A helical minibinder against a bacterial acyl dehydratase

The starting design was a 92-residue minibinder that lay with its fourth helix across strands and loops of a bacterial acyl dehydratase, supported by its second helix. All structures and binding effects described here came from computation, not measurement.

Target sequence: MSGLYLEDLTVGRRFVSAEHQLDVEQIKAFAGRFDPQPFHLDEAAAAASLFGGLAASGWHTAAITMRLLVEGGLPLAGGIVGAGGEIAWPQPTRPDDVLTVETEVLEVRPSRSRPERGLVTVRIVTRNQRGEELQVATMKAVALRRPPD

Starting binder sequence: SEIEEILRELSRAVKEGKSDEEISKLGSRLIELVKSKGPSLAQLQAIIRALEARAKETGSKIVKHLAYRVQFYARQAEEAQGSGSSSSSSSR

Here is the predicted structure of the unmutated complex.
């Protein structure tokens, strides 16, 4: 899909990403680097934890989500430049989850001061293969107006 | 076809109250077949409609999500059909 401009974004428009297959190796590699808590690195520690078993860092789920958004889940012309948002992790992300992202346009607001762009507010839901919500986010992103041609 | 057989297996598994794991494995098999067989846009839309109908009838969240997973491939097929090609000047 060609990159989308502000004029192409309408409230209620939805996008669906490709998929990301997670595994134990990925979980431990990310956690070792960015979130080295025992319940993301060691199965026995994870089983004894609030997670009740190995889980990916919530920030790992967010990173996978961003990759899936870039690869088709939010195909903005000019790329995804975030202007703020909120993230919740309703359920743990587990080994062998297959992650897919659904995006819905909630609001489109042309800029009064910068006529070449506006803000789009999107709801972003990351789910596993059972349809369980792993991450629910709202993000404001810059959307460019279509260039004059 | 193999895709029609999996759709029937999904319907049966949901009706019989199979576990979420069993149903999701059938869903993943459907996705693998969609990727390997490369169905037409019309075939993908028919698969999506069948999945949506089953999700509505059964309340299955897994089957509803599976319909969304197939929509990615339908979008790709639509984009491939809609690309313009012209030896004369054209712009988008």
């Amino acid at each position: 899909m060609s990159g989308l401009y502000l004029e192409d974004l309408t409230v209620g428009r939805r996008f669906v990403s490709a998929e990301h297959q997670l595994d134990v190796e990925q979980i431990k590699a990310f956690a070792g680097r960015f979130d080295p808590q025992p319940f993301h690195l060691d199965e026995a520690a994870a089983a004894a934890s609030l997670f009740g078993g190995l889980a990916a860092s919530g920030w790992h789920t967010a990173a996978i989500t961003m990759r899936l958004l870039v690869e088709g889940g939010l195909p903005l012309a000019g790329g995804i430049v975030g202007a703020g948002g909120e993230i919740a992790w309703p359920q743990p992300t587990r080994p062998d989850d297959v992650l897919t992202v659904e995006t819905e346009v909630l609001e489109v607001r042309p800029s009064r001061s910068r006529p070449e762009r506006g803000l789009v507010t999107v709801r972003i839901v990351t789910r596993n293969q059972r349809g369980e919500e792993l991450q629910v986010a709202t993000m404001k992103a810059v959307a460019l107006r279509r260039p004059p041609d | 076809s193999e895709i029609e057989e999996i759709l029937r297996e999904l319907s049966r598994a949901v009706k019989e109250g199979k576990s979420d794991e069993e149903i999701s494995k059938l869903g993943s098999r459907l996705i693998e077949l969609v990727k390997s067989k490369g169905p037409s846009l019309a075939q993908l839309q028919a698969i999506i409609r069948a999945l949506e109908a089953r999700a509505k009838e059964t309340g299955s969240k897994i089957v509803k999500h599976l319909a969304y997973r197939v929509q990615f491939y339908a979008r790709q097929a639509e984009e491939a059909q809609g690309s313009g090609s012209s030896s004369s000047s054209s712009s988008r």

The binder's Asp20, Ser24, Ile62 and His65 gathered around the target's Arg127 to Gly131. Farther along helix 4, Tyr68 met the target's Glu102, Arg69 paired with Glu19, and Phe72, Arg75 and Glu79 reached its N-terminal segment. All mutations were in the binder, and each variant was compared with the baseline, the best design up to that point.

The first variant, glutamate 21 to aspartate, histidine 65 to phenylalanine and phenylalanine 72 to histidine, was predicted to bind worse. No reliable pose emerged. His65 had hydrogen-bonded to the target's Asn128 backbone, which a phenylalanine side chain cannot do, but the three mutations could not be separated.

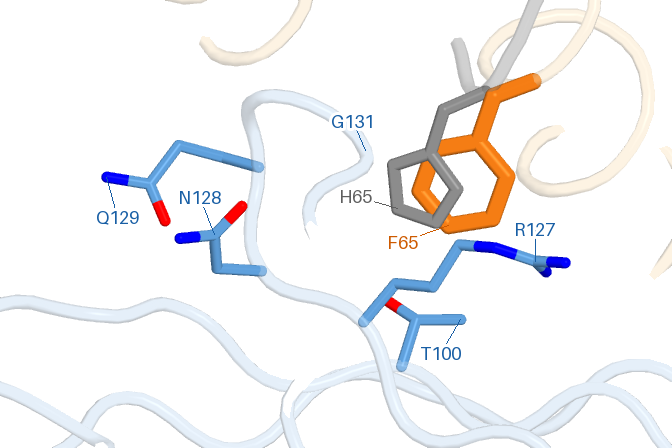
Histidine 65 to phenylalanine near the target's Arg127 to Gln129, with the old side chain gray, the new one orange and target residues blue. In every panel, a dashed line is a polar contact in that particular model; a bond that most other predictions lack is treated as absent in the text.

When tyrosine 68 was changed to valine, serine 83 to glutamate and arginine 92 to serine, modelled recognition improved. Val68 kept the contact with the target's Glu102 and added Val16, suggesting that a compact hydrophobic group suited these strands. The other positions made no lasting contact. All three mutations entered the baseline.

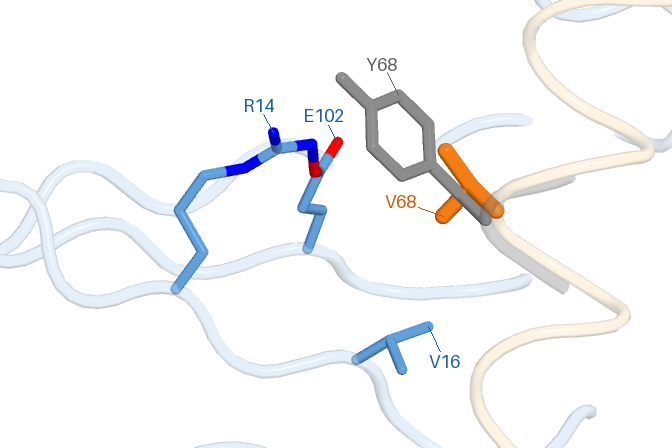
Tyrosine 68 to valine beside the target's Arg14, Val16 and Glu102.

Predicted affinity for the glycine 27 to alanine, serine 28 to asparagine and valine 68 to tyrosine variant fell sharply. Its placement was uncertain. Val68 and its packing were given up, but the starting design had accommodated tyrosine, so the helix 2 mutations, although outside the interface, may have contributed.

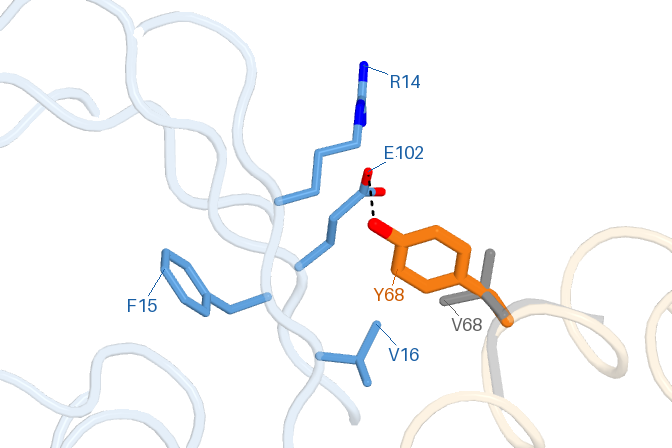
Valine 68 to tyrosine near the target's Val16 and Glu102.

Phenylalanine 72 to histidine with arginine 75 to glutamine improved computed binding. His72 retained the packing on the target's Val16, Ser17 and Ala18 and added a hydrogen bond to the Val16 backbone. Arg75 had only grazed the target in the baseline, whereas Gln75 packed on Phe15 and Val16 and bonded to the same backbone. The binder's Gln71 also gained a hydrogen bond to the target's Arg14. Exposed backbone probably favored these polar partners, and both mutations were kept.

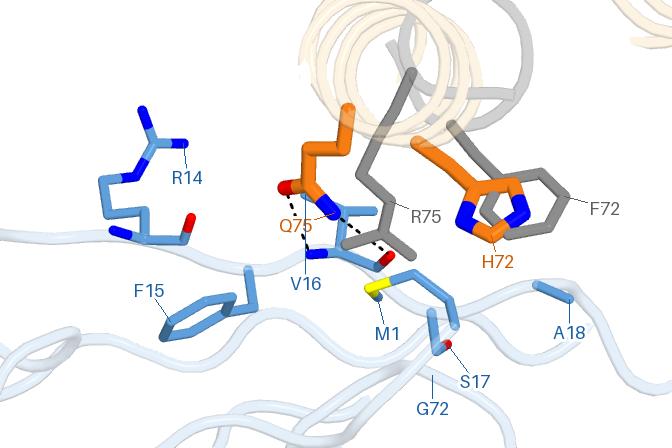
Phenylalanine 72 to histidine and arginine 75 to glutamine along the target's Phe15 to Ala18.

With isoleucine 62 changed to tryptophan, histidine 72 to tyrosine and glutamate 79 to tryptophan, modelled recognition deteriorated. The tryptophans reached further target residues, Gln129 from position 62 and Phe15 and Pro75 from position 79. However, Tyr72 packed without the Val16 hydrogen bond, and Gln71 lost its bond to Arg14. The added bulk apparently did not compensate.

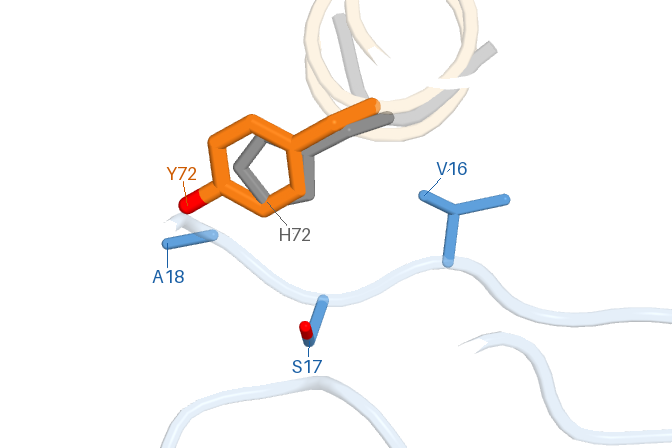
Histidine 72 to tyrosine beside the target's Val16, Ser17 and Ala18.

Predicted affinity for the isoleucine 62 to lysine and arginine 69 to lysine variant dropped steeply. No dependable pose was found. Lysine at 62 would bring positive charge near the target's Arg130, while at 69 it might pair with Glu19 less well than arginine's longer, forked side chain.

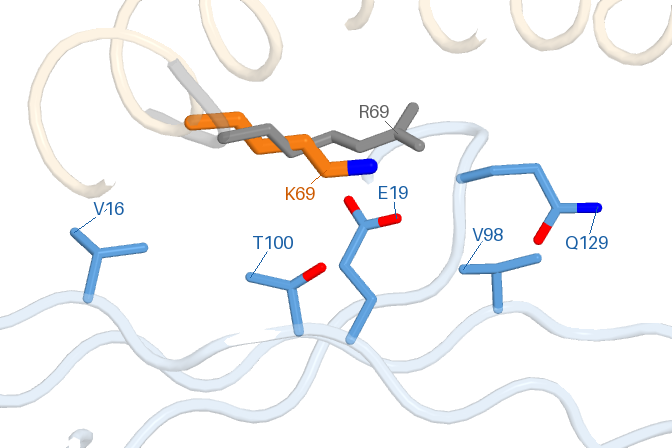
Arginine 69 to lysine, laid onto the baseline pose, near the target's Glu19, Val98 and Thr100.

Isoleucine 31 to asparagine, histidine 72 to isoleucine and glutamate 83 to asparagine together made predicted binding much worse. The binder could not be placed with confidence. Isoleucine cannot supply the side-chain hydrogen bond of His72, and replacing Ile31, which only brushed the target's Glu19, may have disturbed the binder's own packing.

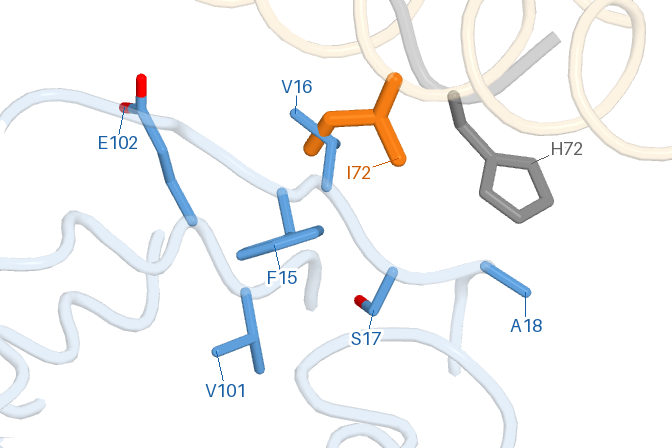
Histidine 72 to isoleucine, laid onto the baseline pose, near the target's Val16 to Ala18.

When glutamate 79 became tryptophan and glutamate 83 methionine, modelled recognition was essentially unaltered. Trp79 added the target's Leu4 to the existing Met1 contact, and Met83 skimmed Met1. Hydrophobic contact at this terminus seemed to offer little, and neither mutation was retained.

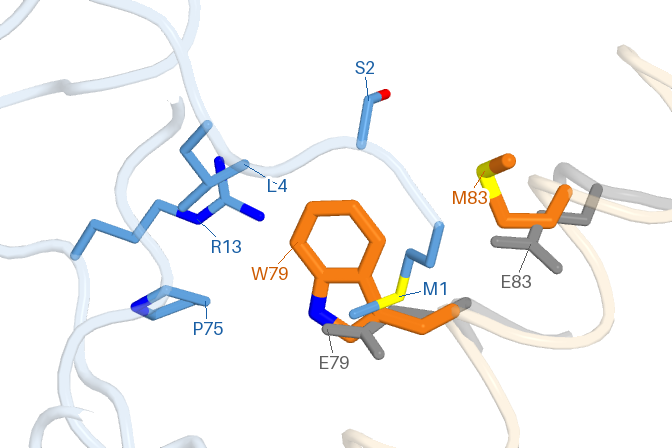
Glutamate 79 to tryptophan and glutamate 83 to methionine near the target's Met1 and Leu4.

Predicted affinity for the arginine 69 to glutamine and glutamate 83 to aspartate variant went far down. The pose was unresolved. Because position 83 had made no stable contact, the likelier cause was neutral glutamine's inability to form the salt bridge with the target's Glu19.

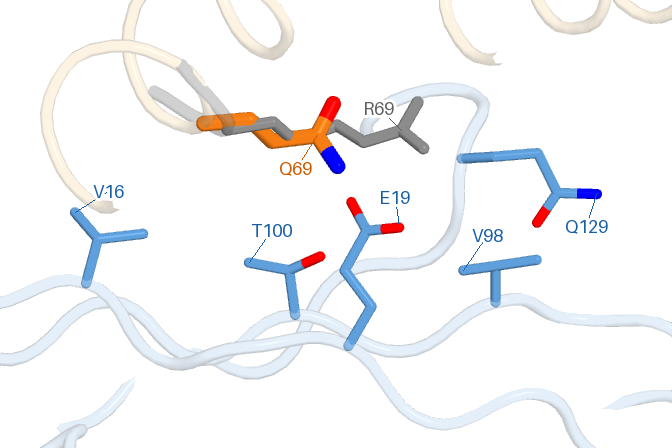
Arginine 69 to glutamine, laid onto the baseline pose, near the target's Glu19 and Thr100.

Lysine 61 to alanine, histidine 65 to phenylalanine and glutamate 83 to arginine greatly weakened computed binding. Phe65 stayed against the target but lost the Asn128 hydrogen bond and the Gln129 contact. Ala61 gave up light contacts with Arg130 and Gly131, Arg83 stayed clear of the target, and the bond from Gln71 to Arg14 disappeared. These losses may have added up.

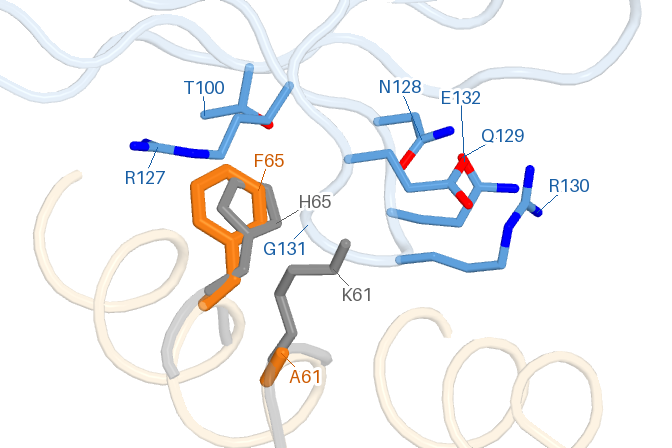
Histidine 65 to phenylalanine and lysine 61 to alanine beside the target's Arg127 to Glu132.

Once glutamate 21 was changed to aspartate, serine 24 to alanine and isoleucine 62 to valine, modelled recognition improved. Glu21 had had no steady partner, but Asp21 formed a salt bridge with the target's Arg130. The smaller Ala24 and Val62 preserved packing on Gln129 and Arg130, respectively. The new charge pair was a plausible, though not isolated, source of the gain, and all three were carried forward.

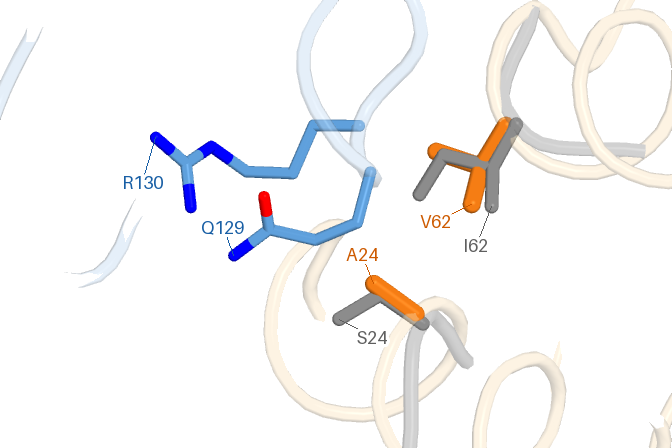
Isoleucine 62 to valine and serine 24 to alanine beside the target's Gln129 and Arg130.

Predicted affinity for the serine 36 to glutamine, histidine 65 to phenylalanine and serine 87 to proline variant went down. Positions 36 and 87 remained outside the interface, while Phe65 again lacked histidine's interactions with the target's Asn128 and Gln129.

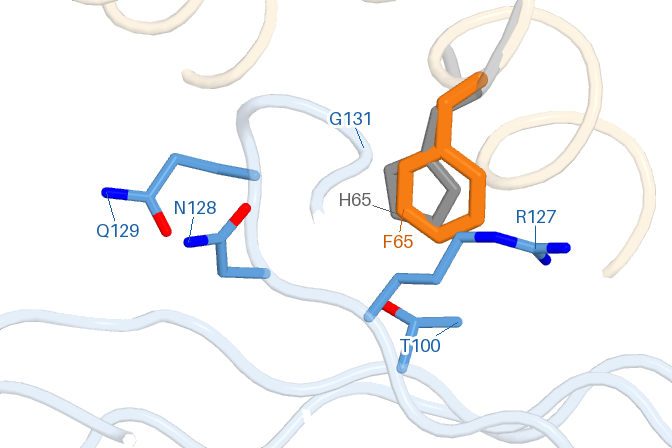
Histidine 65 to phenylalanine near the target's Thr100, Arg127 and Gly131.

Aspartate 21 to serine, alanine 24 to asparagine and lysine 61 to proline markedly worsened predicted binding. Ser21 lost the salt bridge to the target's Arg130, although Asn24 still lay against Gln129. Pro61 only grazed Arg130 and, lacking a backbone amide hydrogen, may also have strained helix 4.

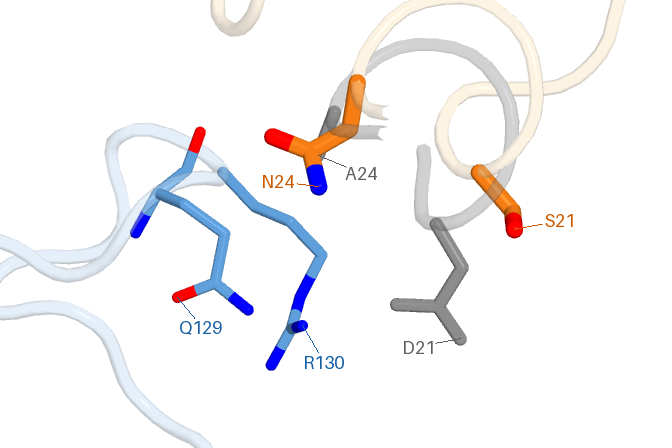
Alanine 24 to asparagine and aspartate 21 to serine near the target's Gln129 and Arg130.

With histidine 65 changed to phenylalanine and glutamine 81 to valine, modelled recognition declined. Position 81 had no lasting contact either way. Phe65 kept the target's Thr100, Arg127 and Gly131 but lost Gln129 and the Asn128 hydrogen bond, further suggesting that an aromatic ring alone was insufficient.

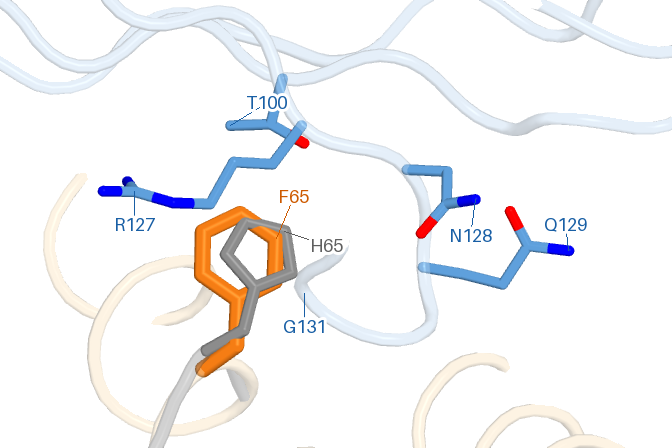
Histidine 65 to phenylalanine beside the target's Thr100 and Arg127 to Gln129.

Predicted affinity for the alanine 24 to tyrosine, histidine 65 to threonine and histidine 72 to isoleucine variant fell heavily. No convincing pose remained. Both histidines had bonded to target backbone, His72 by then to Ser17 as well as Val16. Threonine may have been too short to substitute, isoleucine is nonpolar, and Tyr24 may have crowded the target's Gln129.

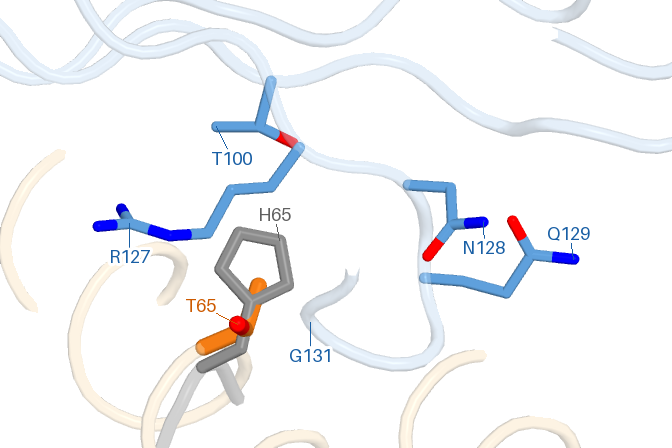
Histidine 65 to threonine, laid onto the baseline pose, near the target's Arg127 to Gln129.

Isoleucine 31 to methionine, lysine 61 to arginine and glutamine 75 to aspartate left computed binding far worse. The model gave no trustworthy placement. Positions 31 and 61 had been marginal contacts, whereas Gln75 had bonded to the target's Val16 backbone, a role perhaps unsuited to the shorter, charged aspartate.

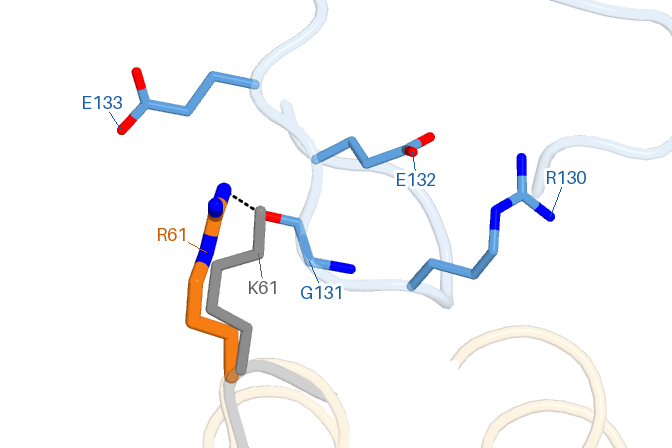
Lysine 61 to arginine near the target's Arg130 to Glu133.

The best design was therefore the eleventh variant, which carried Asp21, Ala24, Val62, Val68, His72, Gln75, Glu83 and Ser92. It was predicted to bind far better than the starting design, with a confidently modelled interface.

Final binder sequence: SEIEEILRELSRAVKEGKSDDEIAKLGSRLIELVKSKGPSLAQLQAIIRALEARAKETGSKVVKHLAVRVQHYAQQAEEAQGEGSSSSSSSS

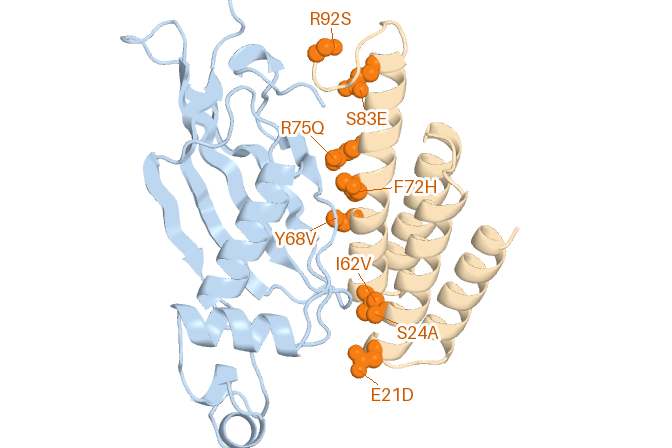
The final complex, with the target pale blue, the binder pale orange and side chains that differ from the start as orange spheres.

The predictions favored a binder that combined packing with hydrogen bonds to this target's backbone: histidine at 65 for Asn128, histidine at 72 for Val16 and Ser17, and glutamine at 75 for Val16. They also favored complementary charges, with Arg69 facing the target's Glu19 and Asp21 facing Arg130, which Asp20 also contacted. Compact side chains suited binder positions 24, 62 and 68, against Gln129, Arg130 and the Val16 and Glu102 strands, respectively. Although no mutation was tested alone, the predictions argued against replacing either histidine or Arg69, shortening Gln75 to aspartate, placing bulk or positive charge at 62, or introducing proline at 61. Extra hydrophobic contact near the target's N-terminus brought no predicted benefit.